Scientist: The target is an ABC transporter ATPase from Cytophagales, possibly just one domain, and the binder is an 89-residue minibinder.

Target sequence: MYIPFSDIDFQSRVWVYQADRELTPEETGIITETLKASLDNWEAHGKPLTASGKVFEHRFVVVAVDERDELPSGCSIDKSVHWLQEIGQRMNIDFFDRSLAYIDEHDAIRTIPVPKIKQAIMTEAILPTTTIFDNQVTTKAQWMSRWKVAASNSWLNRYFTEQTSI

Starting binder: MSSSEKEAIEIAEEIIKKARELIANPKHDAKKVRALMKIAFDFLQNFSKDNTEIAKKMLKILELLMDKAKSDKEAEKRFIETIRSIFGE

Predicted complex (target, then binder):
Amino acid sequence: MYIPFSDIDFQSRVWVYQADRELTPEETGIITETLKASLDNWEAHGKPLTASGKVFEHRFVVVAVDERDELPSGCSIDKSVHWLQEIGQRMNIDFFDRSLAYIDEHDAIRTIPVPKIKQAIMTEAILPTTTIFDNQVTTKAQWMSRWKVAASNSWLNRYFTEQTSI
Amino acid sequence: MSSSEKEAIEIAEEIIKKARELIANPKHDAKKVRALMKIAFDFLQNFSKDNTEIAKKMLKILELLMDKAKSDKEAEKRFIETIRSIFGE
């Protein structure tokens, strides 16, 4: 059963999917309506899931499940991935971009492949204060409080405090 | 107002709404109050630098939540540090 994203419980499980490009307002509308229809019929073990989904920042799809009513199964999660694969094929979008997304000096979202992160930090394209998107958040509460986070307060902190290895 | 700033304001309003519900509830639930305080502190650490009005509202709500939870010195220390991070140095 679909509910608005603002209404779903703070401890809900979330998945953040990143598009490989910026979405237009028209694309956002199509994705939102398709996602709402799919989430409204989302089930585990023949029981409806209390779920939500929304497009953020013209690039991210966030899917949420309130696990207090019914837990998603592995098959249920696979179906949500399938929905995004189908939408993506129709619209020429890859929602499974694993590149690091960050906010640049012009207040625009940019991405960089993970293998290039260390070089981007060394050349100061990414600073300790640069806002990054931590798509590994697992609850709505974490998404609300640390999805956008300074690079030094994220998993990137190791690149700013590197230690000599043996 | 940027799209990112508008989303941060909406997130803050959700936290404040939930906090007001917990504060108004005569049935004490210290676990839920402390969980919400953590969310509010983490939000202020990551989202508040650009909007002092939202930060002030969040700090007021945190103060009320701390009173409801009968918070200890660790919560008071984090509160003072958060104020310094936002308004001082």
């Amino acid at each position: 059963m679909y509910i608005p994203f603002s209404d779903i419980d703070f401890q809900s499980r979330v998945w953040v999917y990143q598009a490989d490009r910026e979405l237009t307002p028209e694309e956002t509308g199509i994705i939102t309506e398709t996602l709402k229809a799919s989430l409204d019929n989302w089930e585990a073990h023949g029981k409806p899931l209390t779920a939500s989904g929304k497009v953020f920042e013209h690039r991210f799809v966030v899917v949420a499940v309130d696990e207090r009513d019914e837990l998603p199964s592995g098959c249920s999660i696979d179906k949500s991935v399938h929905w995004l694969q189908e939408i993506g094929q129709r619209m020429n979008i890859d929602f499974f971009d694993r590149s690091l997304a960050y906010i640049d000096e012009h207040d625009a979202i940019r991405t960089i492949p993970v293998p290039k992160i260390k070089q981007a930090i060394m050349t100061e394209a990414i600073l300790p204060t640069t806002t990054i998107f931590d798509n590994q958040v697992t609850t709505k509460a974490q998404w609300m409080s640390r999805w956008k986070v300074a690079a030094s307060n994220s998993w990137l902190n190791r690149y700013f405090t590197e230690q000599t290895s043996i | 107002m940027s799209s990112s700033e508008k989303e941060a304001i909406e997130i803050a309003e959700e936290i404040i709404k939930k906090a007001r519900e917990l504060i108004a509830n005569p049935k004490h639930d210290a676990k839920k109050v402390r969980a919400l305080m953590k969310i509010a502190f983490d939000f202020l650490q990551n989202f508040s630098k650009d909007n002092t009005e939202i930060a002030k509202k969040m700090l007021k709500i945190l103060e009320l939540l701390m009173d409801k939870a009968k918070s200890d010195k660790e919560a008071e220390k984090r509160f003072i540090e958060t104020i310094r991070s936002i308004f001082g140095e």

Where do they meet?

Colleague: The binder's first two helices lie against target Phe10, Glu57 and the stretch from Lys140 to Lys148. All structures here are predicted, and the binding verdicts come from scoring their interfaces, with nothing measured.

Scientist: What does the mutation E7W do? Binder Glu7, in helix 1, salt-bridges to target Lys148 and hydrogen-bonds to the backbone of Glu57, close to that residue's like charge.

Colleague: Predicted affinity is much higher, making this the current lead. Trp7 packs against target Trp143, Trp147 and Lys148, probably trading repulsion for buried surface. Binder Ser3 also gains hydrogen bonds to target Asp107, though Ser4 loses its bond to Lys148.

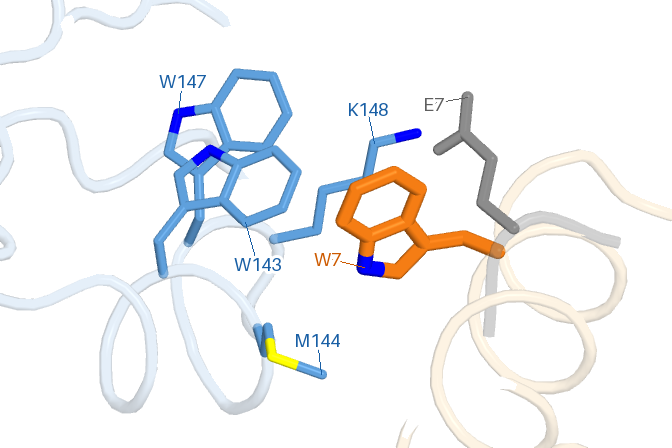
E7W near target Trp143, Met144, Trp147 and Lys148, with the old side chain gray, the new one orange and target residues blue. Each close-up shows one of several predicted models, with close polar atoms joined by dashes; the text counts only contacts that most of the models share.

Scientist: And I11T, F47Y and I86V together? Binder Ile11 rests on target Met144 and Phe47 on Ser145, while Ile86 has no lasting contact.

Colleague: Computed binding goes down. Thr11 still meets Met144, but Tyr47 has no stable partner and binder Ser3 loses Asp107. No single mutation can be blamed.

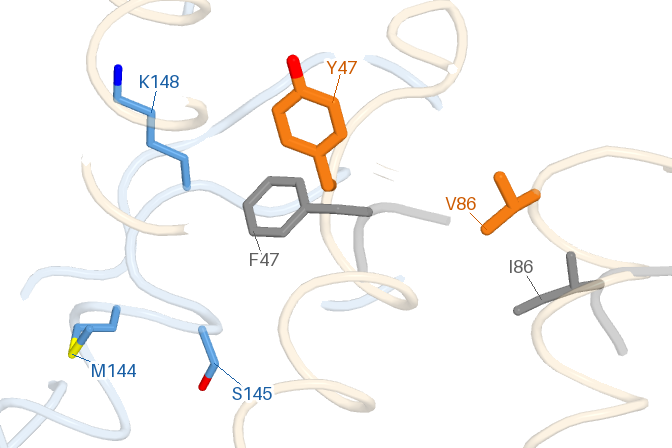
F47Y and I86V, with target Met144, Ser145 and Lys148.

Scientist: What about Q45N? Binder Gln45, in helix 2, only grazes target Asn153.

Colleague: That variant is inferior by the score. Asn45 grazes the same residue, so the contacts don't explain it, though asparagine generally suits helices less well.

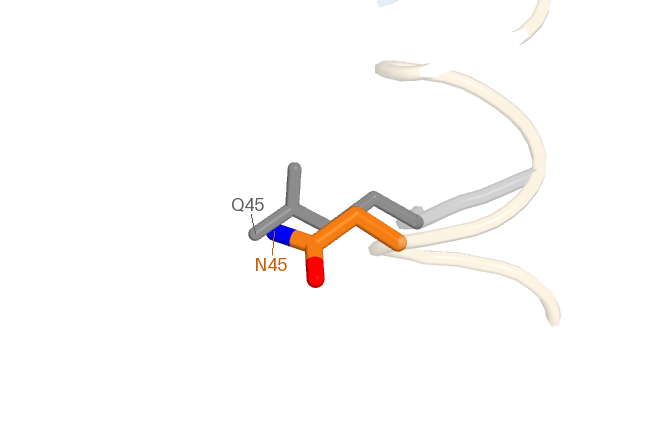
Q45N, with no target residue near enough to draw.

Scientist: Binder Lys18 leans on target Phe10. What if K18E reverses its charge?

Colleague: Computed binding hardly moves, and the lead stays. Glu18 also leans on Phe10, suggesting either side chain's carbon stem will do.

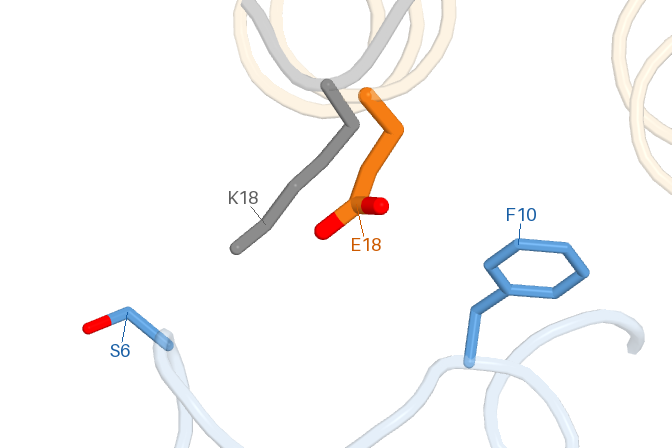
K18E beside target Ser6 and Phe10.

Scientist: How does I11T fare alone, at the binder's contact with target Met144?

Colleague: Predicted affinity is far lower. Thr11 keeps the contact, but a smaller, polar side chain probably covers the hydrophobic methionine poorly.

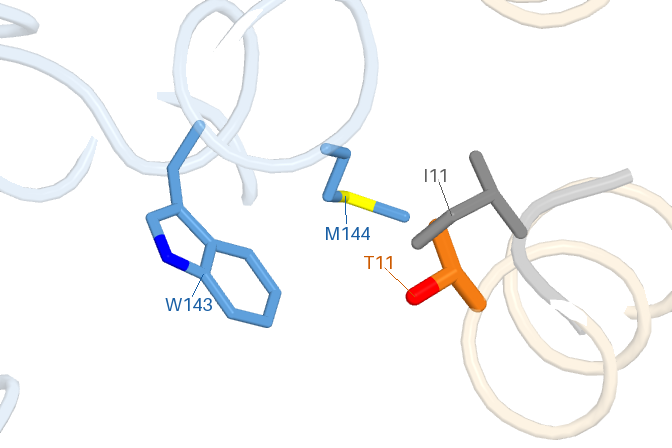
I11T beside target Trp143 and Met144.

Scientist: Take S3E, S4F and N46K. Binder Ser3 bonds to target Asp107, and Ser4 brushes Thr131. Asn46 bonds to the backbone of target Ser145 and Lys148 and packs on Val149.

Colleague: Computed binding goes down sharply, with no reliable placement of the binder. Glu3 might repel Asp107, and Lys46 lacks the amide that made those backbone bonds, but the effects can't be separated.

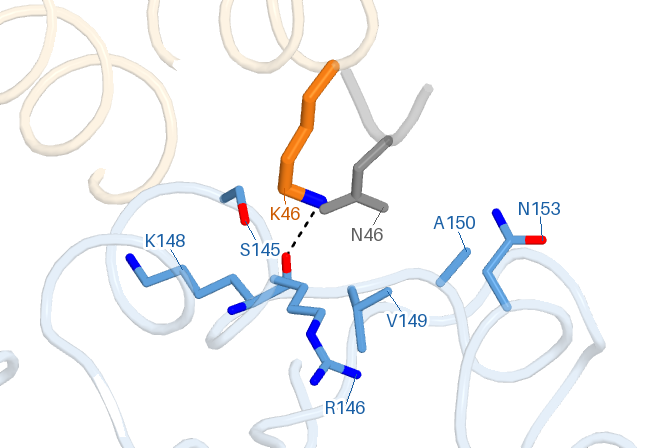
N46K near target Ser145, Lys148 and Val149.

Scientist: What of W7E, F47Y and K57E? Binder Trp7 packs on target Trp143, Trp147 and Lys148, and Phe47 on Ser145. The binder's Lys57, in helix 3, has no regular partner.

Colleague: This variant is superior by the score and becomes the current lead. The pose shifts, and Tyr47 hydrogen-bonds to the backbone of target Trp143, Trp147 and Lys148 while packing on Met144, Ser145 and Lys148. Binder Glu7 now lies on target Phe56, still near Glu57. Binder Ser4 bonds to target Glu57 and Lys148, Ser3 loses Asp107, and the binder's new Glu57 makes no steady contact.

Removing Trp7 may free room for the tyrosine, which would explain why it found no partner earlier. Still, none of these mutations is isolated.

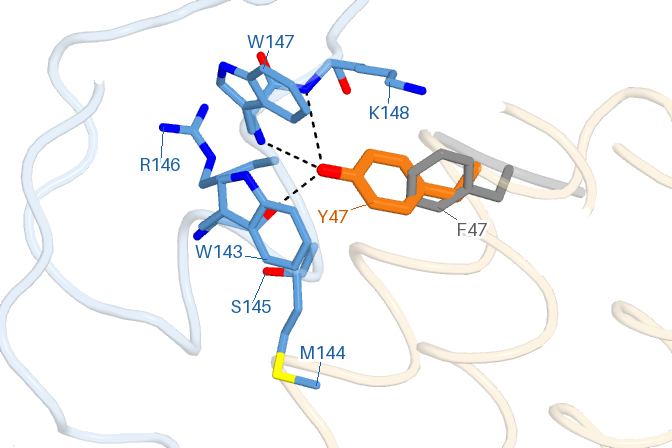
F47Y with target residues Trp143 through Lys148.

Scientist: From that lead, what does K49Y do? Binder Lys49, in a loop, skims target Thr129 and Ala150.

Colleague: Predicted affinity is lower. Tyr49 finds no lasting contact, and binder Tyr47 loses its bond to target Trp147, so the ring may disturb the nearby anchor.

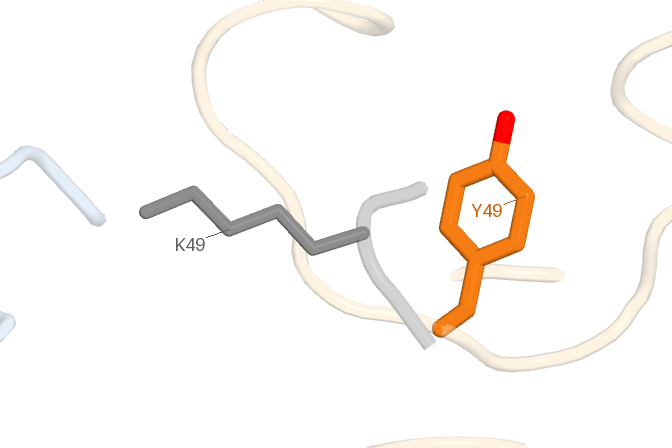
K49Y, with no target residue within drawing range.

Scientist: And I11T with A19G and N25S? Binder Ile11 now packs on both target Trp143 and Met144, while Ala19 and Asn25 make no steady contact.

Colleague: It is far inferior by the score, and the pose is uncertain. That fits the earlier cost of Thr11, though Gly19 could also loosen helix 1.

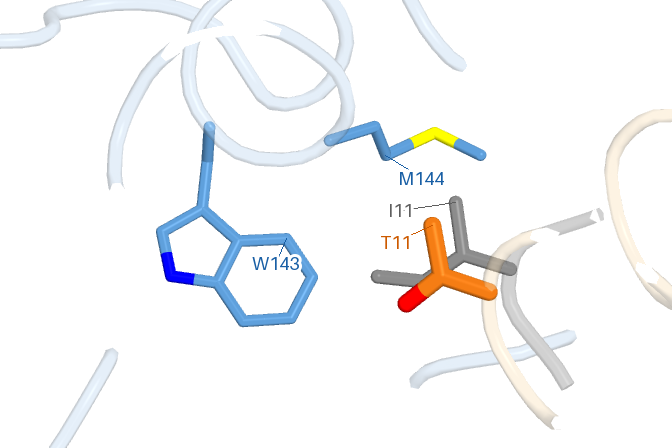
I11T next to target Trp143 and Met144.

Scientist: Suppose I11T comes with M37L and I86V instead? Of these binder residues, only Ile11 consistently touches the target.

Colleague: Computed binding goes down steeply. The binder sits differently, with Thr11 against target Leu71 and Ser73 and bonded to the Pro72 backbone. Weaker hydrophobic packing may release the original pose, though the other mutations could contribute.

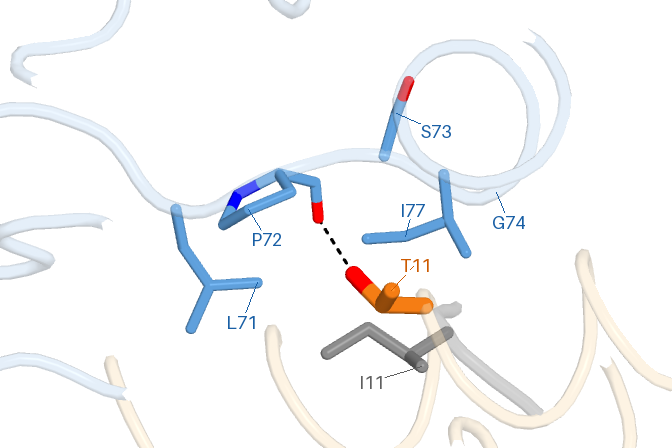
I11T with target Leu71, Pro72 and Ser73.

Scientist: Binder Glu14 salt-bridges to target Lys140 and packs on Ser6, Phe10 and Met144. What happens with E14D?

Colleague: Predicted affinity is lower. Asp14 loses the salt bridge and scarcely reaches the other residues. The charge is the same, so length seems to matter.

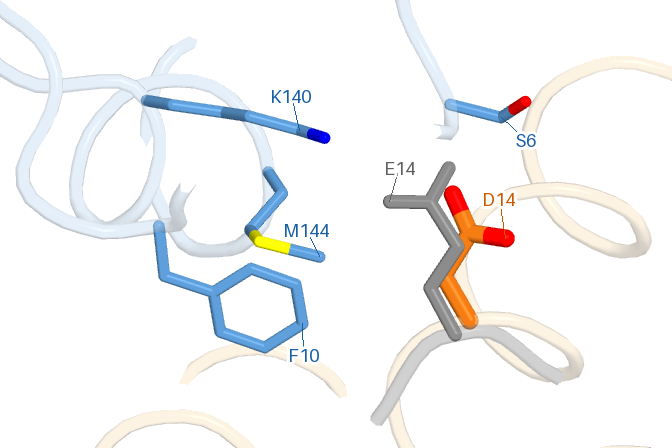
E14D among target Ser6, Phe10, Lys140 and Met144.

Scientist: How about S4R, E7D and I39P? Binder Ser4 bonds to target Glu57 and Lys148, Glu7 lies on Phe56, and Ile39 on Ala141.

Colleague: The variant is greatly inferior by the score and has no dependable pose. Proline may break helix 2, and the other changes could upset the contacts around target Glu57.

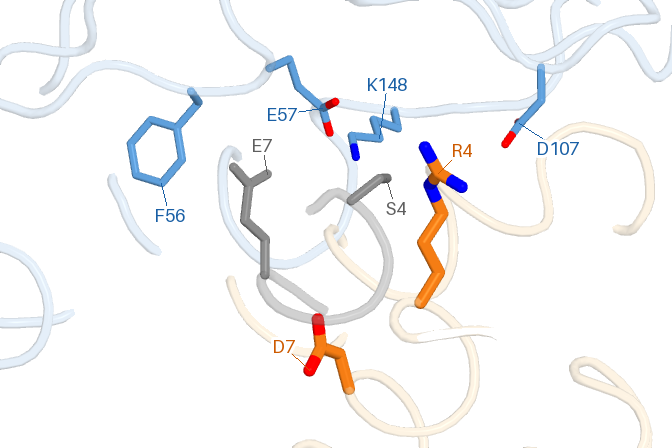
S4R and E7D near target Phe56, Glu57, Asp107 and Lys148.

Scientist: What does I11F do where binder Ile11 meets target Trp143 and Met144?

Colleague: Computed binding goes down a long way, and the prediction settles on no clear arrangement. The ring is probably too bulky, so hydrophobicity alone seems insufficient.

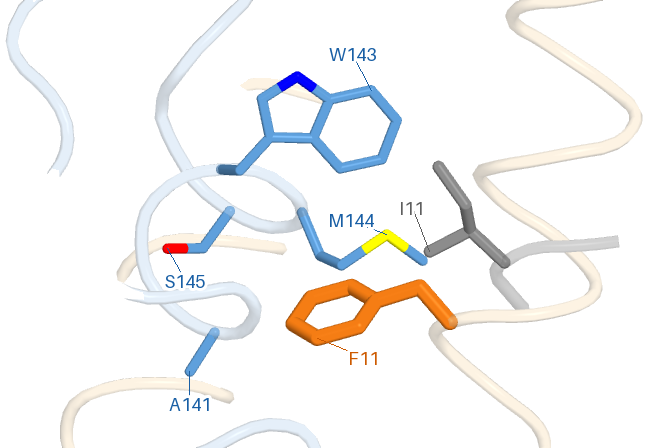
I11F near target Ala141, Trp143, Met144 and Ser145.

Scientist: Consider E7P, N46S and Y47F. Binder Glu7 touches target Phe56, Asn46 holds the Ser145 backbone and Val149, and Tyr47 bonds to the backbone around Trp147.

Colleague: Predicted affinity is much lower, with the placement unresolved. Phe47 lacks the hydroxyl, Ser46 has less reach and Pro7 could distort helix 1. Any of these might be responsible.

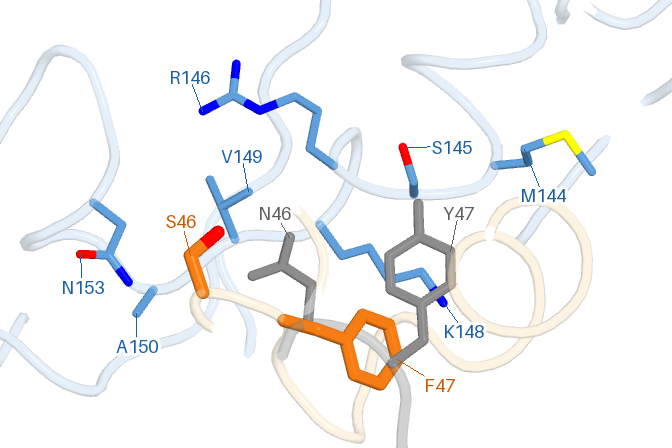
Y47F and N46S near target Met144, Ser145, Lys148 and Val149.

Scientist: And I39L, N46K and K49P? Binder Ile39 contacts target Ala141, Asn46 contacts Ser145 and Val149, and Lys49 lightly touches Thr129 and Ala150.

Colleague: By the score it is markedly inferior, and no trustworthy pose emerges. Losing Asn46 is again a plausible cause, but that change is confounded by the others.

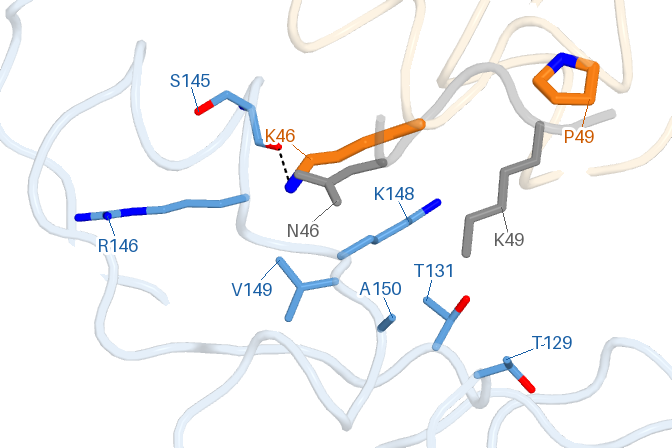
N46K and K49P near target Thr129, Ser145, Val149 and Ala150.

Scientist: How does K18E fare on this lead, where binder Lys18 still rests on target Phe10?

Colleague: Predicted affinity is essentially unchanged, so the lead stands. Glu18 keeps the contact, again suggesting that charge matters little here.

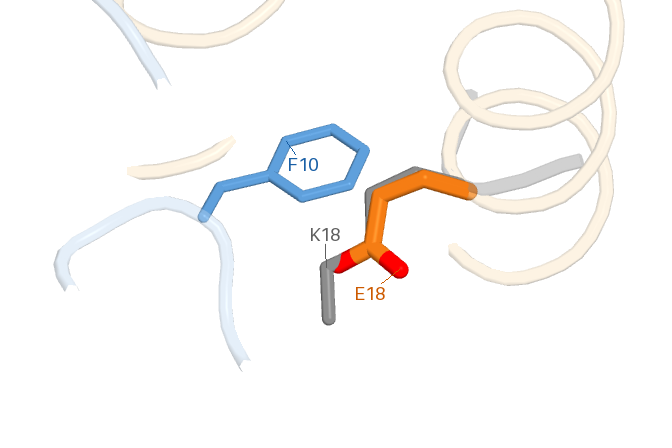
K18E beside target Phe10.

Scientist: What about I15M, L36I and Y47F? Binder Ile15 brushes target Phe10 and Met144, Leu36 packs on Phe10, and Tyr47 bonds to the backbone of Trp143, Trp147 and Lys148.

Colleague: Computed binding goes down heavily, leaving the binder's position in doubt. The missing hydroxyl is a likely cause, though altered packing around Phe10 may share the blame.

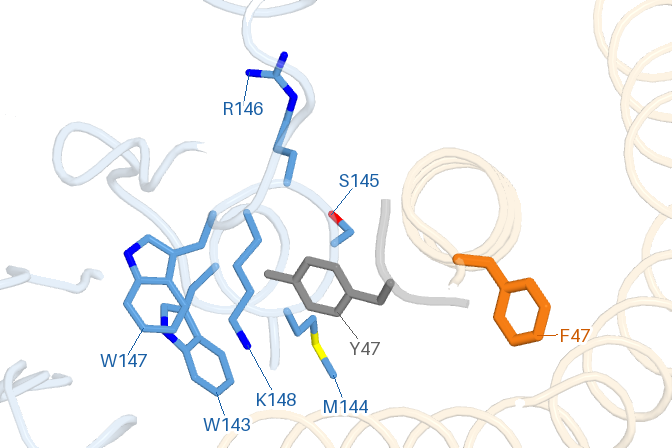
Y47F with target residues Trp143 through Lys148.

Scientist: Which design is best overall?

Colleague: The variant made with W7E, F47Y and K57E. Position 7 is back to glutamate, so it differs from the start only by F47Y and K57E. Its predicted affinity is far higher than the start's, and its interface is modelled with confidence.

Final binder: MSSSEKEAIEIAEEIIKKARELIANPKHDAKKVRALMKIAFDFLQNYSKDNTEIAKEMLKILELLMDKAKSDKEAEKRFIETIRSIFGE

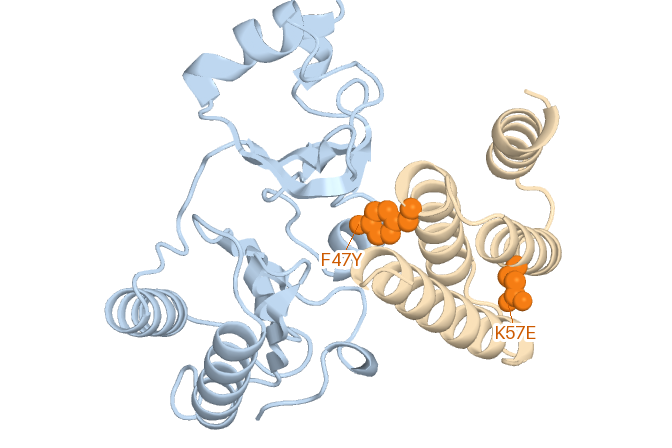
The final complex, with the target pale blue, the binder pale orange and side chains that differ from the start as orange spheres.

Scientist: So what does this target want from a binder?

Colleague: The predictions favor a medium-sized hydrophobic side chain, isoleucine, at binder position 11 against target Trp143 and Met144, and a glutamate at 14 long enough to reach Lys140. They also favor tyrosine at 47 and asparagine at 46 bonding to the target backbone between Trp143 and Lys148, though neither is varied alone. Tryptophan at 7 helps alongside Phe47, while the best design pairs Glu7 with Tyr47.

Binder Ser4, Leu36 and Ile39 add supporting contacts, and position 18 accepts either lysine or glutamate against target Phe10. The predictions argue against threonine or phenylalanine at 11, shorter side chains at 14 or 45, tyrosine at 49 and, less certainly, prolines in the contacting helices.